Substitutions in a minibinder against Cys-tRNA(Pro)/Cys-tRNA(Cys) deacylase

The target is Cys-tRNA(Pro)/Cys-tRNA(Cys) deacylase: MKNPVTPAIRWLKAQKAEYSEHPYEYEEHGGTSVSARELGVAEHQVVKTLMFCEGPKVVVMLMHGDLQVSARELARQAGLRSLEPCSREQAEKASGYQVGGISPFAQRKSWPVFAEASIRDLSKLYINGGKRGFLVGMTPATLESLLQPQWVTVKREK

Starting binder: DDEEELERMAKEWEALLAMKKLLREKYGPRVLVLSAEPIPPESGDPNEVVLRLEMQDANGKTRYFRFEYNAKTDTYTLVEVPKQ

The predicted pose of the binder on its target:
């Protein structure tokens, strides 16, 4: 069966981006640990696309699959008063994707994009391609050229 | 068709990059583009991209702009507008 054609894939093709396609068996509530296992890569190399909200304001945060985001620190570094994870409805409306398949590429609008700075240290990363059970692989340099995120350090400390 | 849509997407990305560079130059590095949305250009010129954007300035105030970009000539205009 052919890999899905999502808005993200169409956009990546439009940019002539270098990327690989990685379908996998999706599990409800499995998160990035499932996709990492199915792809045979470290969860640290799987980058999750998180949607944060402050009322109508939306922020996209890219984080290693095995780390959590400090919403307070993200808000501080974004120059916003507060942020919380968007509700499912907010996330799907703002991104144009279903939860579990949210890609940072080709969302409904261009929202501010932040990314954990240590993502740059990866040789290769895997990020959602716009559908549940579908990741795309690329280098951090490619990700930077495609999104130009603001690089931050907002991983939650224990 | 697919080729026309891909060219439109590429021009929109060029416009977004130009807009972010311009806003940073005019308003400093601490501004945040809260959203940018392409809207149809009134001219109908296939090389024109119009973005409706919201920016948070360094003082935390939200400001609204219309950014017009021509991908063929690499020229632009930026006009502050009322909240929509």
């Amino acid at each position: 069966m052919k890999n899905p054609v999502t808005p993200a894939i169409r956009w990546l093709k439009a940019q002539k981006a270098e990327y690989s396609e990685h379908p996998y068996e999706y599990e409800e509530h499995g998160g990035t640990s499932v996709s990492a296992r199915e792809l045979g890569v470290a969860e640290h190399q799987v980058v999750k696309t998180l949607m944060f909200c402050e009322g109508p304001k939306v922020v996209v945060m890219l984080m290693h699959g095995d780390l959590q985001v400090s919403a307070r620190e993200l808000a501080r570094q974004a120059g916003l008063r507060s942020l919380e994870p968007c509700s499912r409805e907010q996330a799907e409306k703002a991104s144009g994707y279903q939860v579990g398949g949210i890609s940072p590429f080709a969302q409904r609008k261009s929202w501010p994009v932040f990314a954990e700075a240590s993502i740059r240290d990866l040789s290769k990363l895997y990020i959602n391609g716009g559908k549940r059970g579908f990741l795309v692989g690329m280098t951090p340099a490619t990700l930077e050229s495609l999104l130009q995120p603001q690089w931050v350090t907002v991983k939650r400390e224990k | 068709d697919d080729e026309e849509e891909l060219e439109r997407m590429a021009k929109e990305w060029e416009a977004l990059l130009a807009m972010k560079k311009l806003l940073r130059e005019k308003y400093g590095p601490r501004v945040l583009v809260l959203s940018a949305e392409p809207i149809p250009p009134e001219s109908g010129d296939p090389n024109e991209v119009v973005l409706r954007l919201e920016m948070q300035d360094a003082n935390g105030k939200t400001r609204y702009f219309r950014f017009e970009y021509n991908a063929k000539t690499d020229t632009y205009t930026l006009v502050e507008v009322p909240k929509q």

All structures and effects on binding are computational predictions rather than measurements.

(1) The starting binder is the first baseline. The substitution M to T at position 9 replaces a residue of its first helix that lies against target R10, W11 and A14. The variant scores far below the baseline and cannot be placed reliably on the target. Short, branched threonine probably lacks methionine's reach, and it is less suited to a helix.

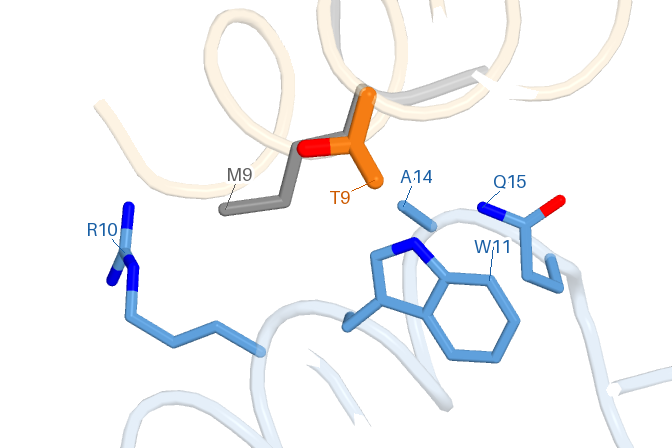
M to T at position 9, overlaid on the baseline pose, with the old side chain gray, the new one orange and target R10, W11, A14 and Q15 blue. Throughout, dashed lines are the polar contacts of just the one model drawn; a bond that most other predictions lack is treated as absent in the text.

(2) W to H at position 13 is paired with E to I at position 48. Binder W13 touches target W11, Q15, L146 and L147, while binder E48, in the second strand, has no lasting target contact. Scoring far above the baseline, this variant replaces it, and both substitutions carry forward. H13 still meets target W11 and Q15 and hydrogen-bonds to the L146 backbone, whereas I48 gains no steady partner. The new bond may explain the gain, but neither substitution is tested alone.

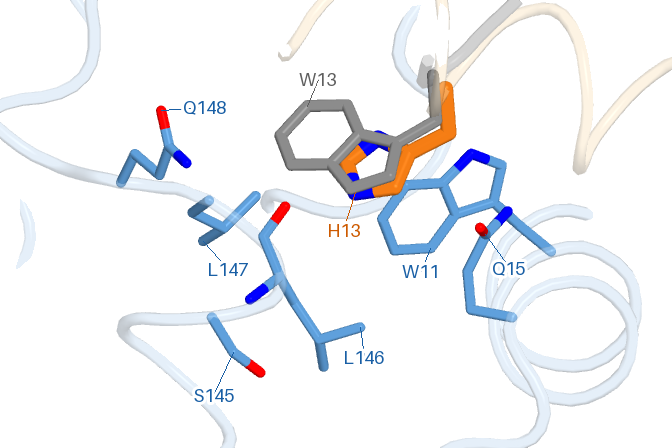
W to H at position 13, with target W11, Q15, L146 and L147.

(3) L to F at position 32 alters a first-strand residue resting against target L80, P112 and F114. The result scores far below the baseline. Its binding mode is uncertain, perhaps because this hydrophobic patch cannot accommodate a larger, rigid ring.

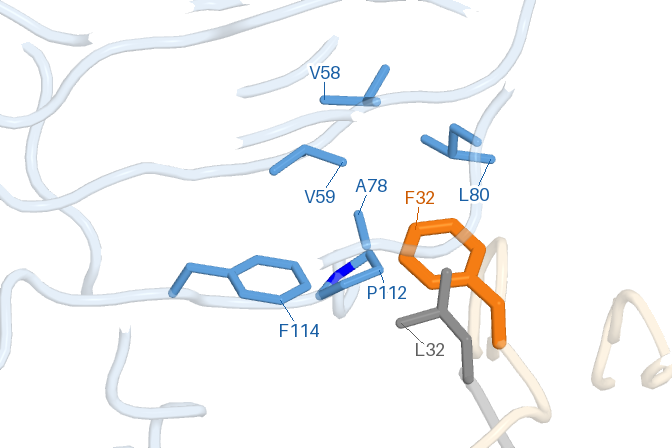
L to F at position 32, with target L80, P112 and F114.

(4) This variant combines M to R at position 9 with E to N at position 37. Binder M9 covers target R10, W11 and A14, and first-strand E37 forms a salt bridge with target K109. The pair scores far below the baseline, and no dependable complex emerges. Arginine may be repelled by target R10, and neutral asparagine cannot keep the salt bridge; either could be responsible.

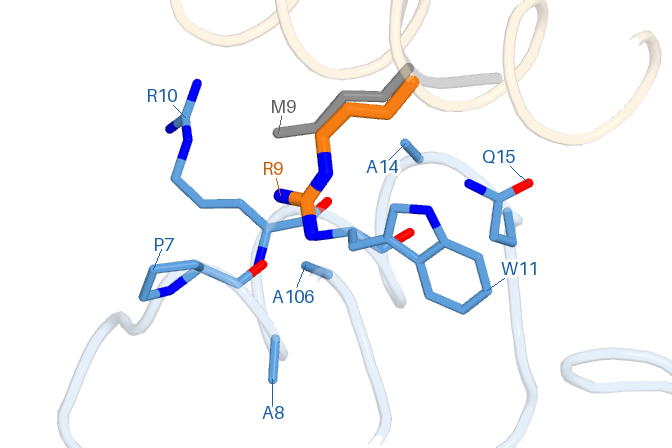
M to R at position 9, overlaid on the baseline pose near target R10, W11 and A14.

(5) D to Q at position 2 and L to S at position 16 both fall in the first helix, where D2 pairs with the charge of target R10 and L16 leans on target S110. Together they score far below the baseline, leaving the binder's placement unresolved. Loss of the charge, the nonpolar packing or both may be the cause.

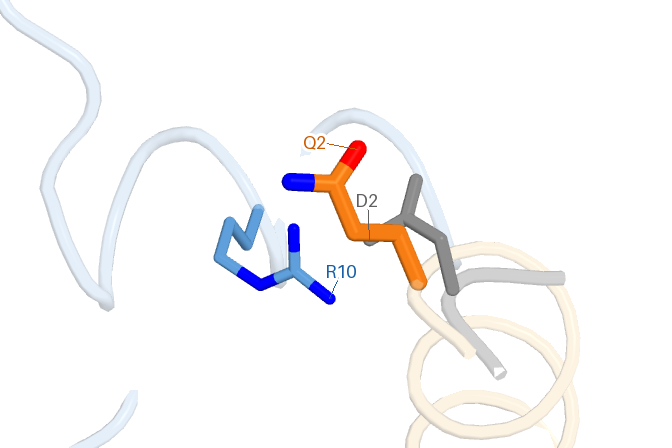
D to Q at position 2, overlaid on the baseline pose beside target R10.

(6) K to T at position 20 removes a first-helix lysine that hydrogen-bonds to the backbone of target L147. This variant scores far below the baseline. T20 only grazes target Q148 and is probably too short to reach the lysine's former partner.

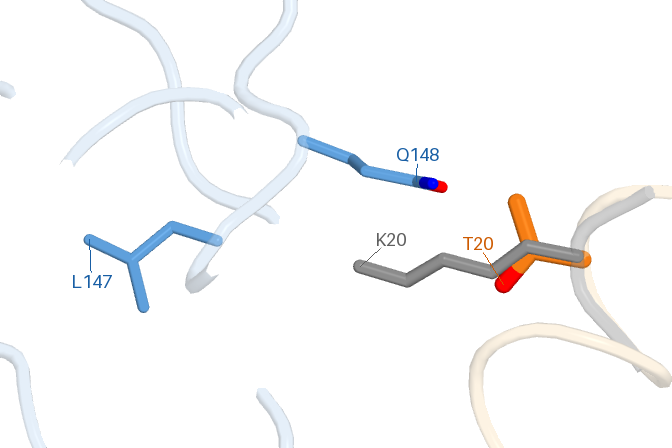
K to T at position 20, with target L147 and Q148.

(7) A to D at position 10 changes a first-helix residue in slight contact with target A14 and Q15. With aspartate, the binder scores far below the baseline. The contacts remain just as slight and do not explain the drop; aspartate's low helix propensity may contribute.

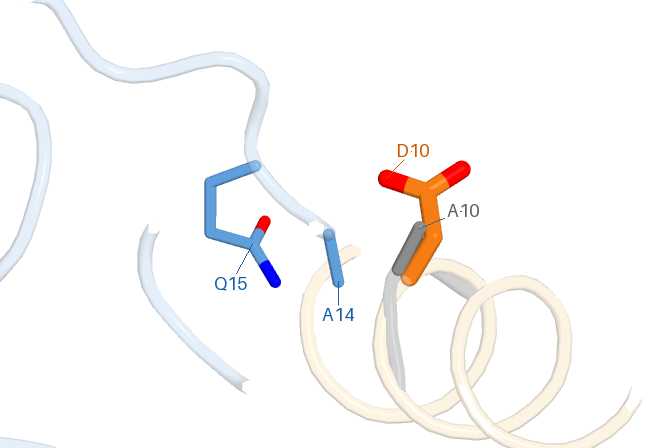
A to D at position 10, with target A14 and Q15.

(8) L to E at position 6 accompanies T to R at position 77. First-helix L6 sits against target A14, and fourth-strand T77 has no regular partner on the target. The variant scores about level with the baseline, and neither substitution is retained. E6 still touches target A14, plausibly through its methylene groups, while R77 forms no steady contact.

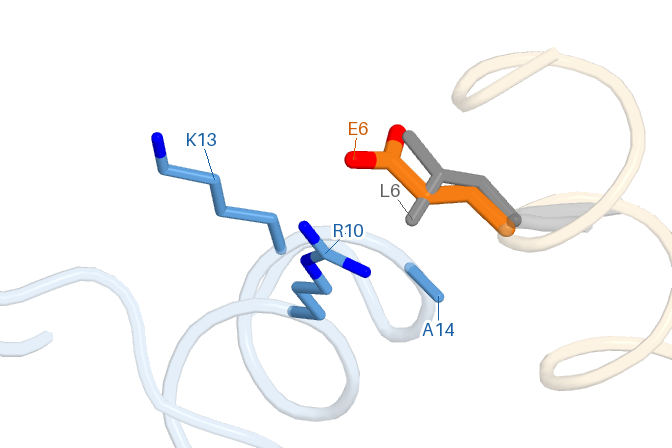
L to E at position 6, with target R10, K13 and A14.

(9) Here L to D at position 6 comes with A to H at position 36. Binder L6 contacts target A14, and first-strand A36 shares a backbone-to-backbone hydrogen bond with target S110. The combination scores far below the baseline and has no well-defined position on the target. Aspartate may weaken the helix, or histidine may crowd the backbone pairing; their effects cannot be separated.

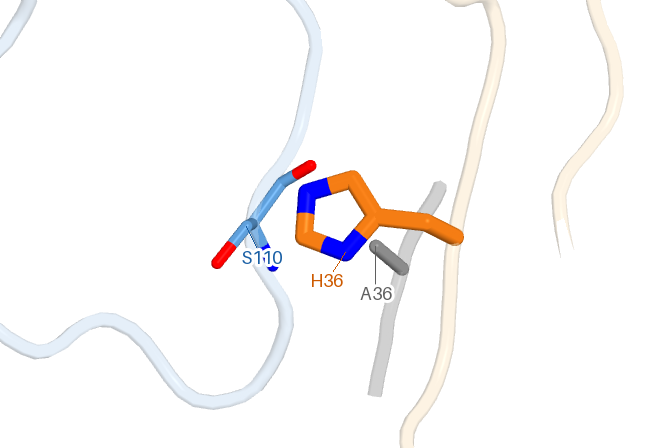
A to H at position 36, with target S110.

(10) L to Y at position 34 replaces a first-strand leucine lying against target K57. The tyrosine variant scores far below the baseline. Y34 keeps that contact, but binder L32 loses target L80 and P112, suggesting that the bulkier ring pushes its neighbor partly off the hydrophobic patch.

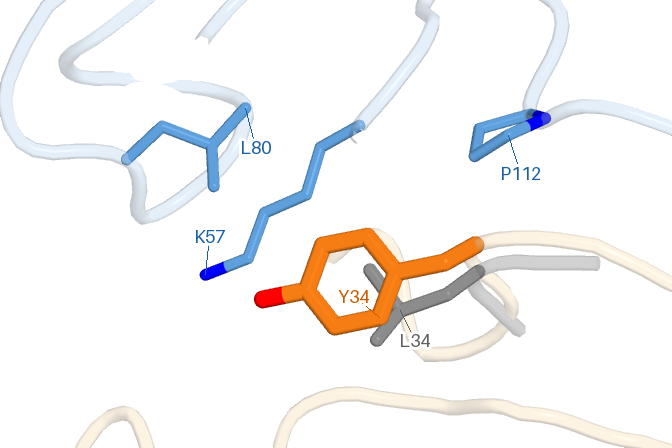
L to Y at position 34, with target K57, L80 and P112.

(11) L to F at position 17 enlarges a first-helix residue that touches target Q148. It scores far below the baseline. Yet F17 keeps the contact and adds a backbone hydrogen bond with Q148, while binder H13 gains a hydrogen bond to target Q15. These contacts leave the decline unexplained.

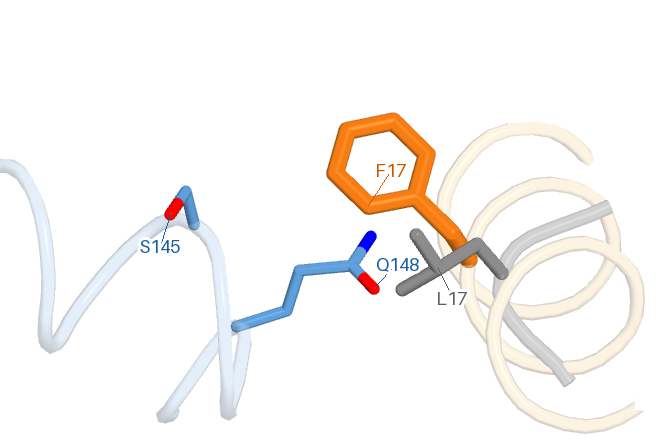
L to F at position 17, with target S145 and Q148.

(12) H to I at position 13 is combined with Q to Y at position 56. Binder H13 meets target W11 and Q15 and bonds to the L146 backbone; second-strand Q56 hydrogen-bonds to target K57 and the G79 backbone. The variant scores far below the baseline, with no trustworthy model of the complex. Isoleucine cannot supply histidine's hydrogen bond and tyrosine may be too bulky, so either could account for the loss.

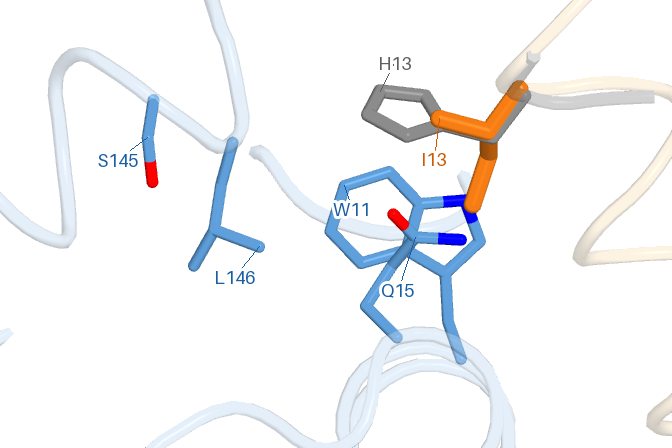
H to I at position 13, with target W11, Q15, S145 and L146.

(13) K to L at position 20 and A to G at position 36 change two residues that hydrogen-bond to the target backbone, at L147 and S110 respectively. This pair scores far below the baseline, and its docking is uncertain. Leucine's side chain has no hydrogen-bond donor, and glycine may loosen the strand, but their individual contributions are unknown.

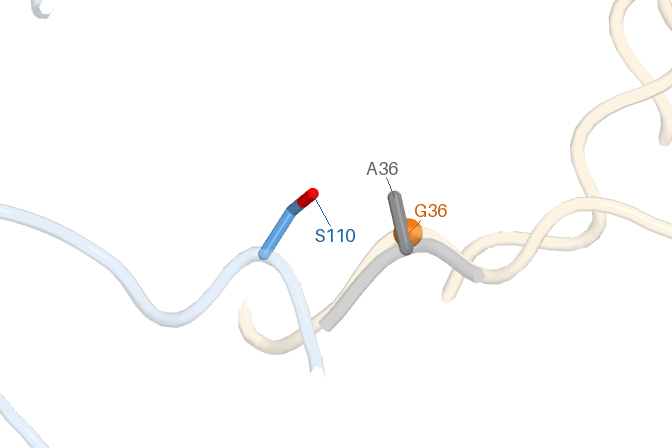
A to G at position 36, with target S110.

(14) Q to L at position 56 replaces the second-strand amide that bonds to target K57 and the G79 backbone. The variant scores above the baseline and takes its place. L56 gives up both bonds and only brushes target G79 and L80, and binder L32 no longer touches L80. The contacts offer no clear reason for the gain, although leucine may be less costly to shield from water beside this hydrophobic patch.

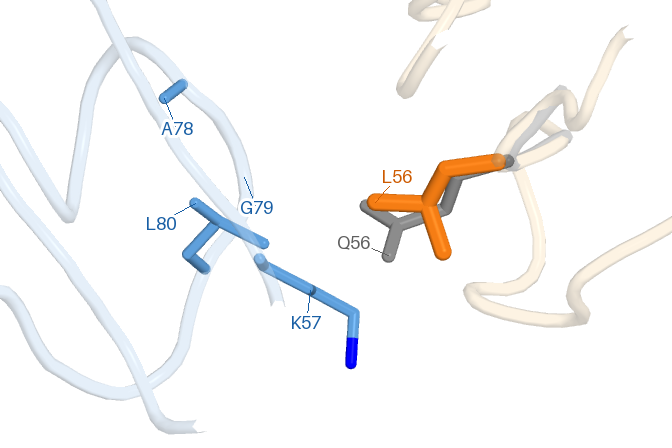
Q to L at position 56, with target K57, A78, G79 and L80.

(15) S to V at position 35 changes a small first-strand residue set against target W111. With valine, the binder scores far below the baseline. V35 touches target K109 as well as W111, and binder E37 stops packing against K109. Binder K20's bond to the target L147 backbone, absent from the current baseline, returns. The branched side chain may disturb the fit between E37 and K109.

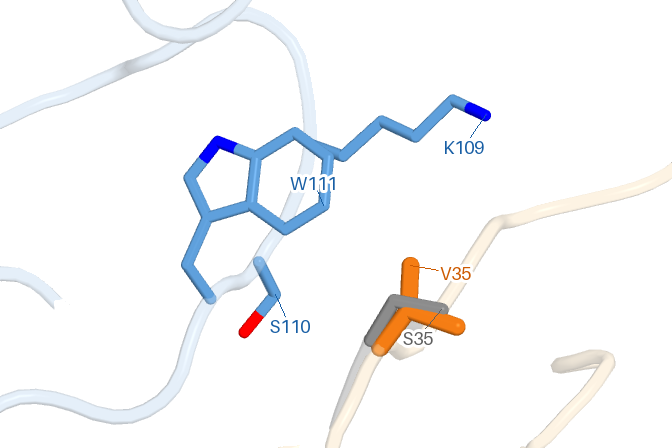
S to V at position 35, with target K109, S110 and W111.

(16) L to E at position 32 replaces the leucine that now contacts target P112 and F114. The result scores far below the baseline, without a reliable bound arrangement. Burying a carboxylate against these nonpolar residues is probably costly. Taken with variant 3, this suggests that both shape and hydrophobicity matter here.

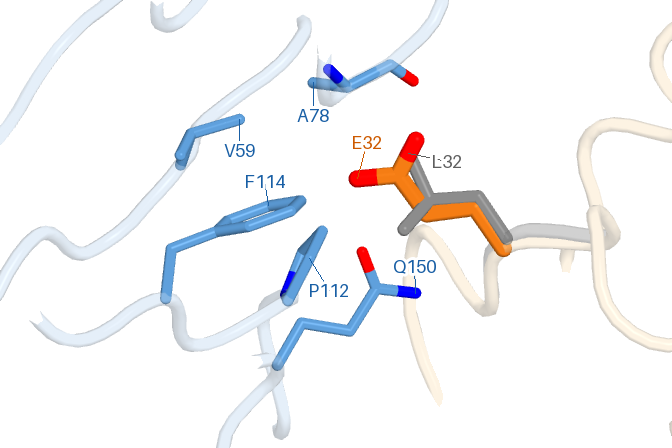
L to E at position 32, overlaid on the baseline pose near target P112 and F114.

(17) A to W at position 36 alters the residue whose backbone pairs with target S110. The variant scores far below the baseline, and how it would sit on the target is unclear. The large indole may keep the two backbones apart, as histidine might in variant 9.

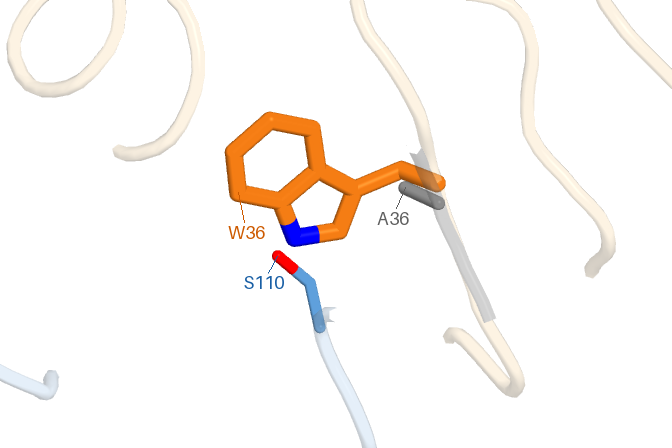
A to W at position 36, with target S110.

The best design overall is variant 14, which carries H13, I48 and L56. It scores far above the starting binder, and its interface is predicted with confidence.

Final binder: DDEEELERMAKEHEALLAMKKLLREKYGPRVLVLSAEPIPPESGDPNIVVLRLEMLDANGKTRYFRFEYNAKTDTYTLVEVPKQ

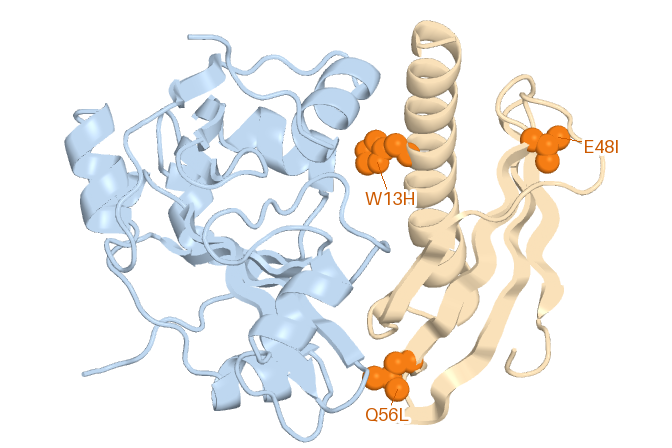
The final complex, with the target pale blue, the binder pale orange and side chains that differ from the start as orange spheres.

The predictions favor an interface carried by the binder's first helix and first strand. On the helix, they favor a long, nonpolar M9 against target R10, W11 and A14, and leucine over phenylalanine at position 17. Alanine is preferred to aspartate at position 10, and long lysine to threonine at position 20. An acidic D2 near target R10, a hydrogen-bonding H13 near target L146 and a nonpolar L16 are supported only by paired substitutions. Position 6 appears to tolerate glutamate.

On the strand, the predictions favor leucines at positions 32 and 34, facing target P112, F114 and K57, and small residues at 35 and 36, where the backbone pairs with target S110. An acidic E37 probably suits target K109. In the second strand, leucine is preferred to glutamine at position 56. For predicted binding, the choices to avoid are aromatic rings at positions 32, 34 and 36, negative charge at 32, and short, branched side chains at 9 and 35.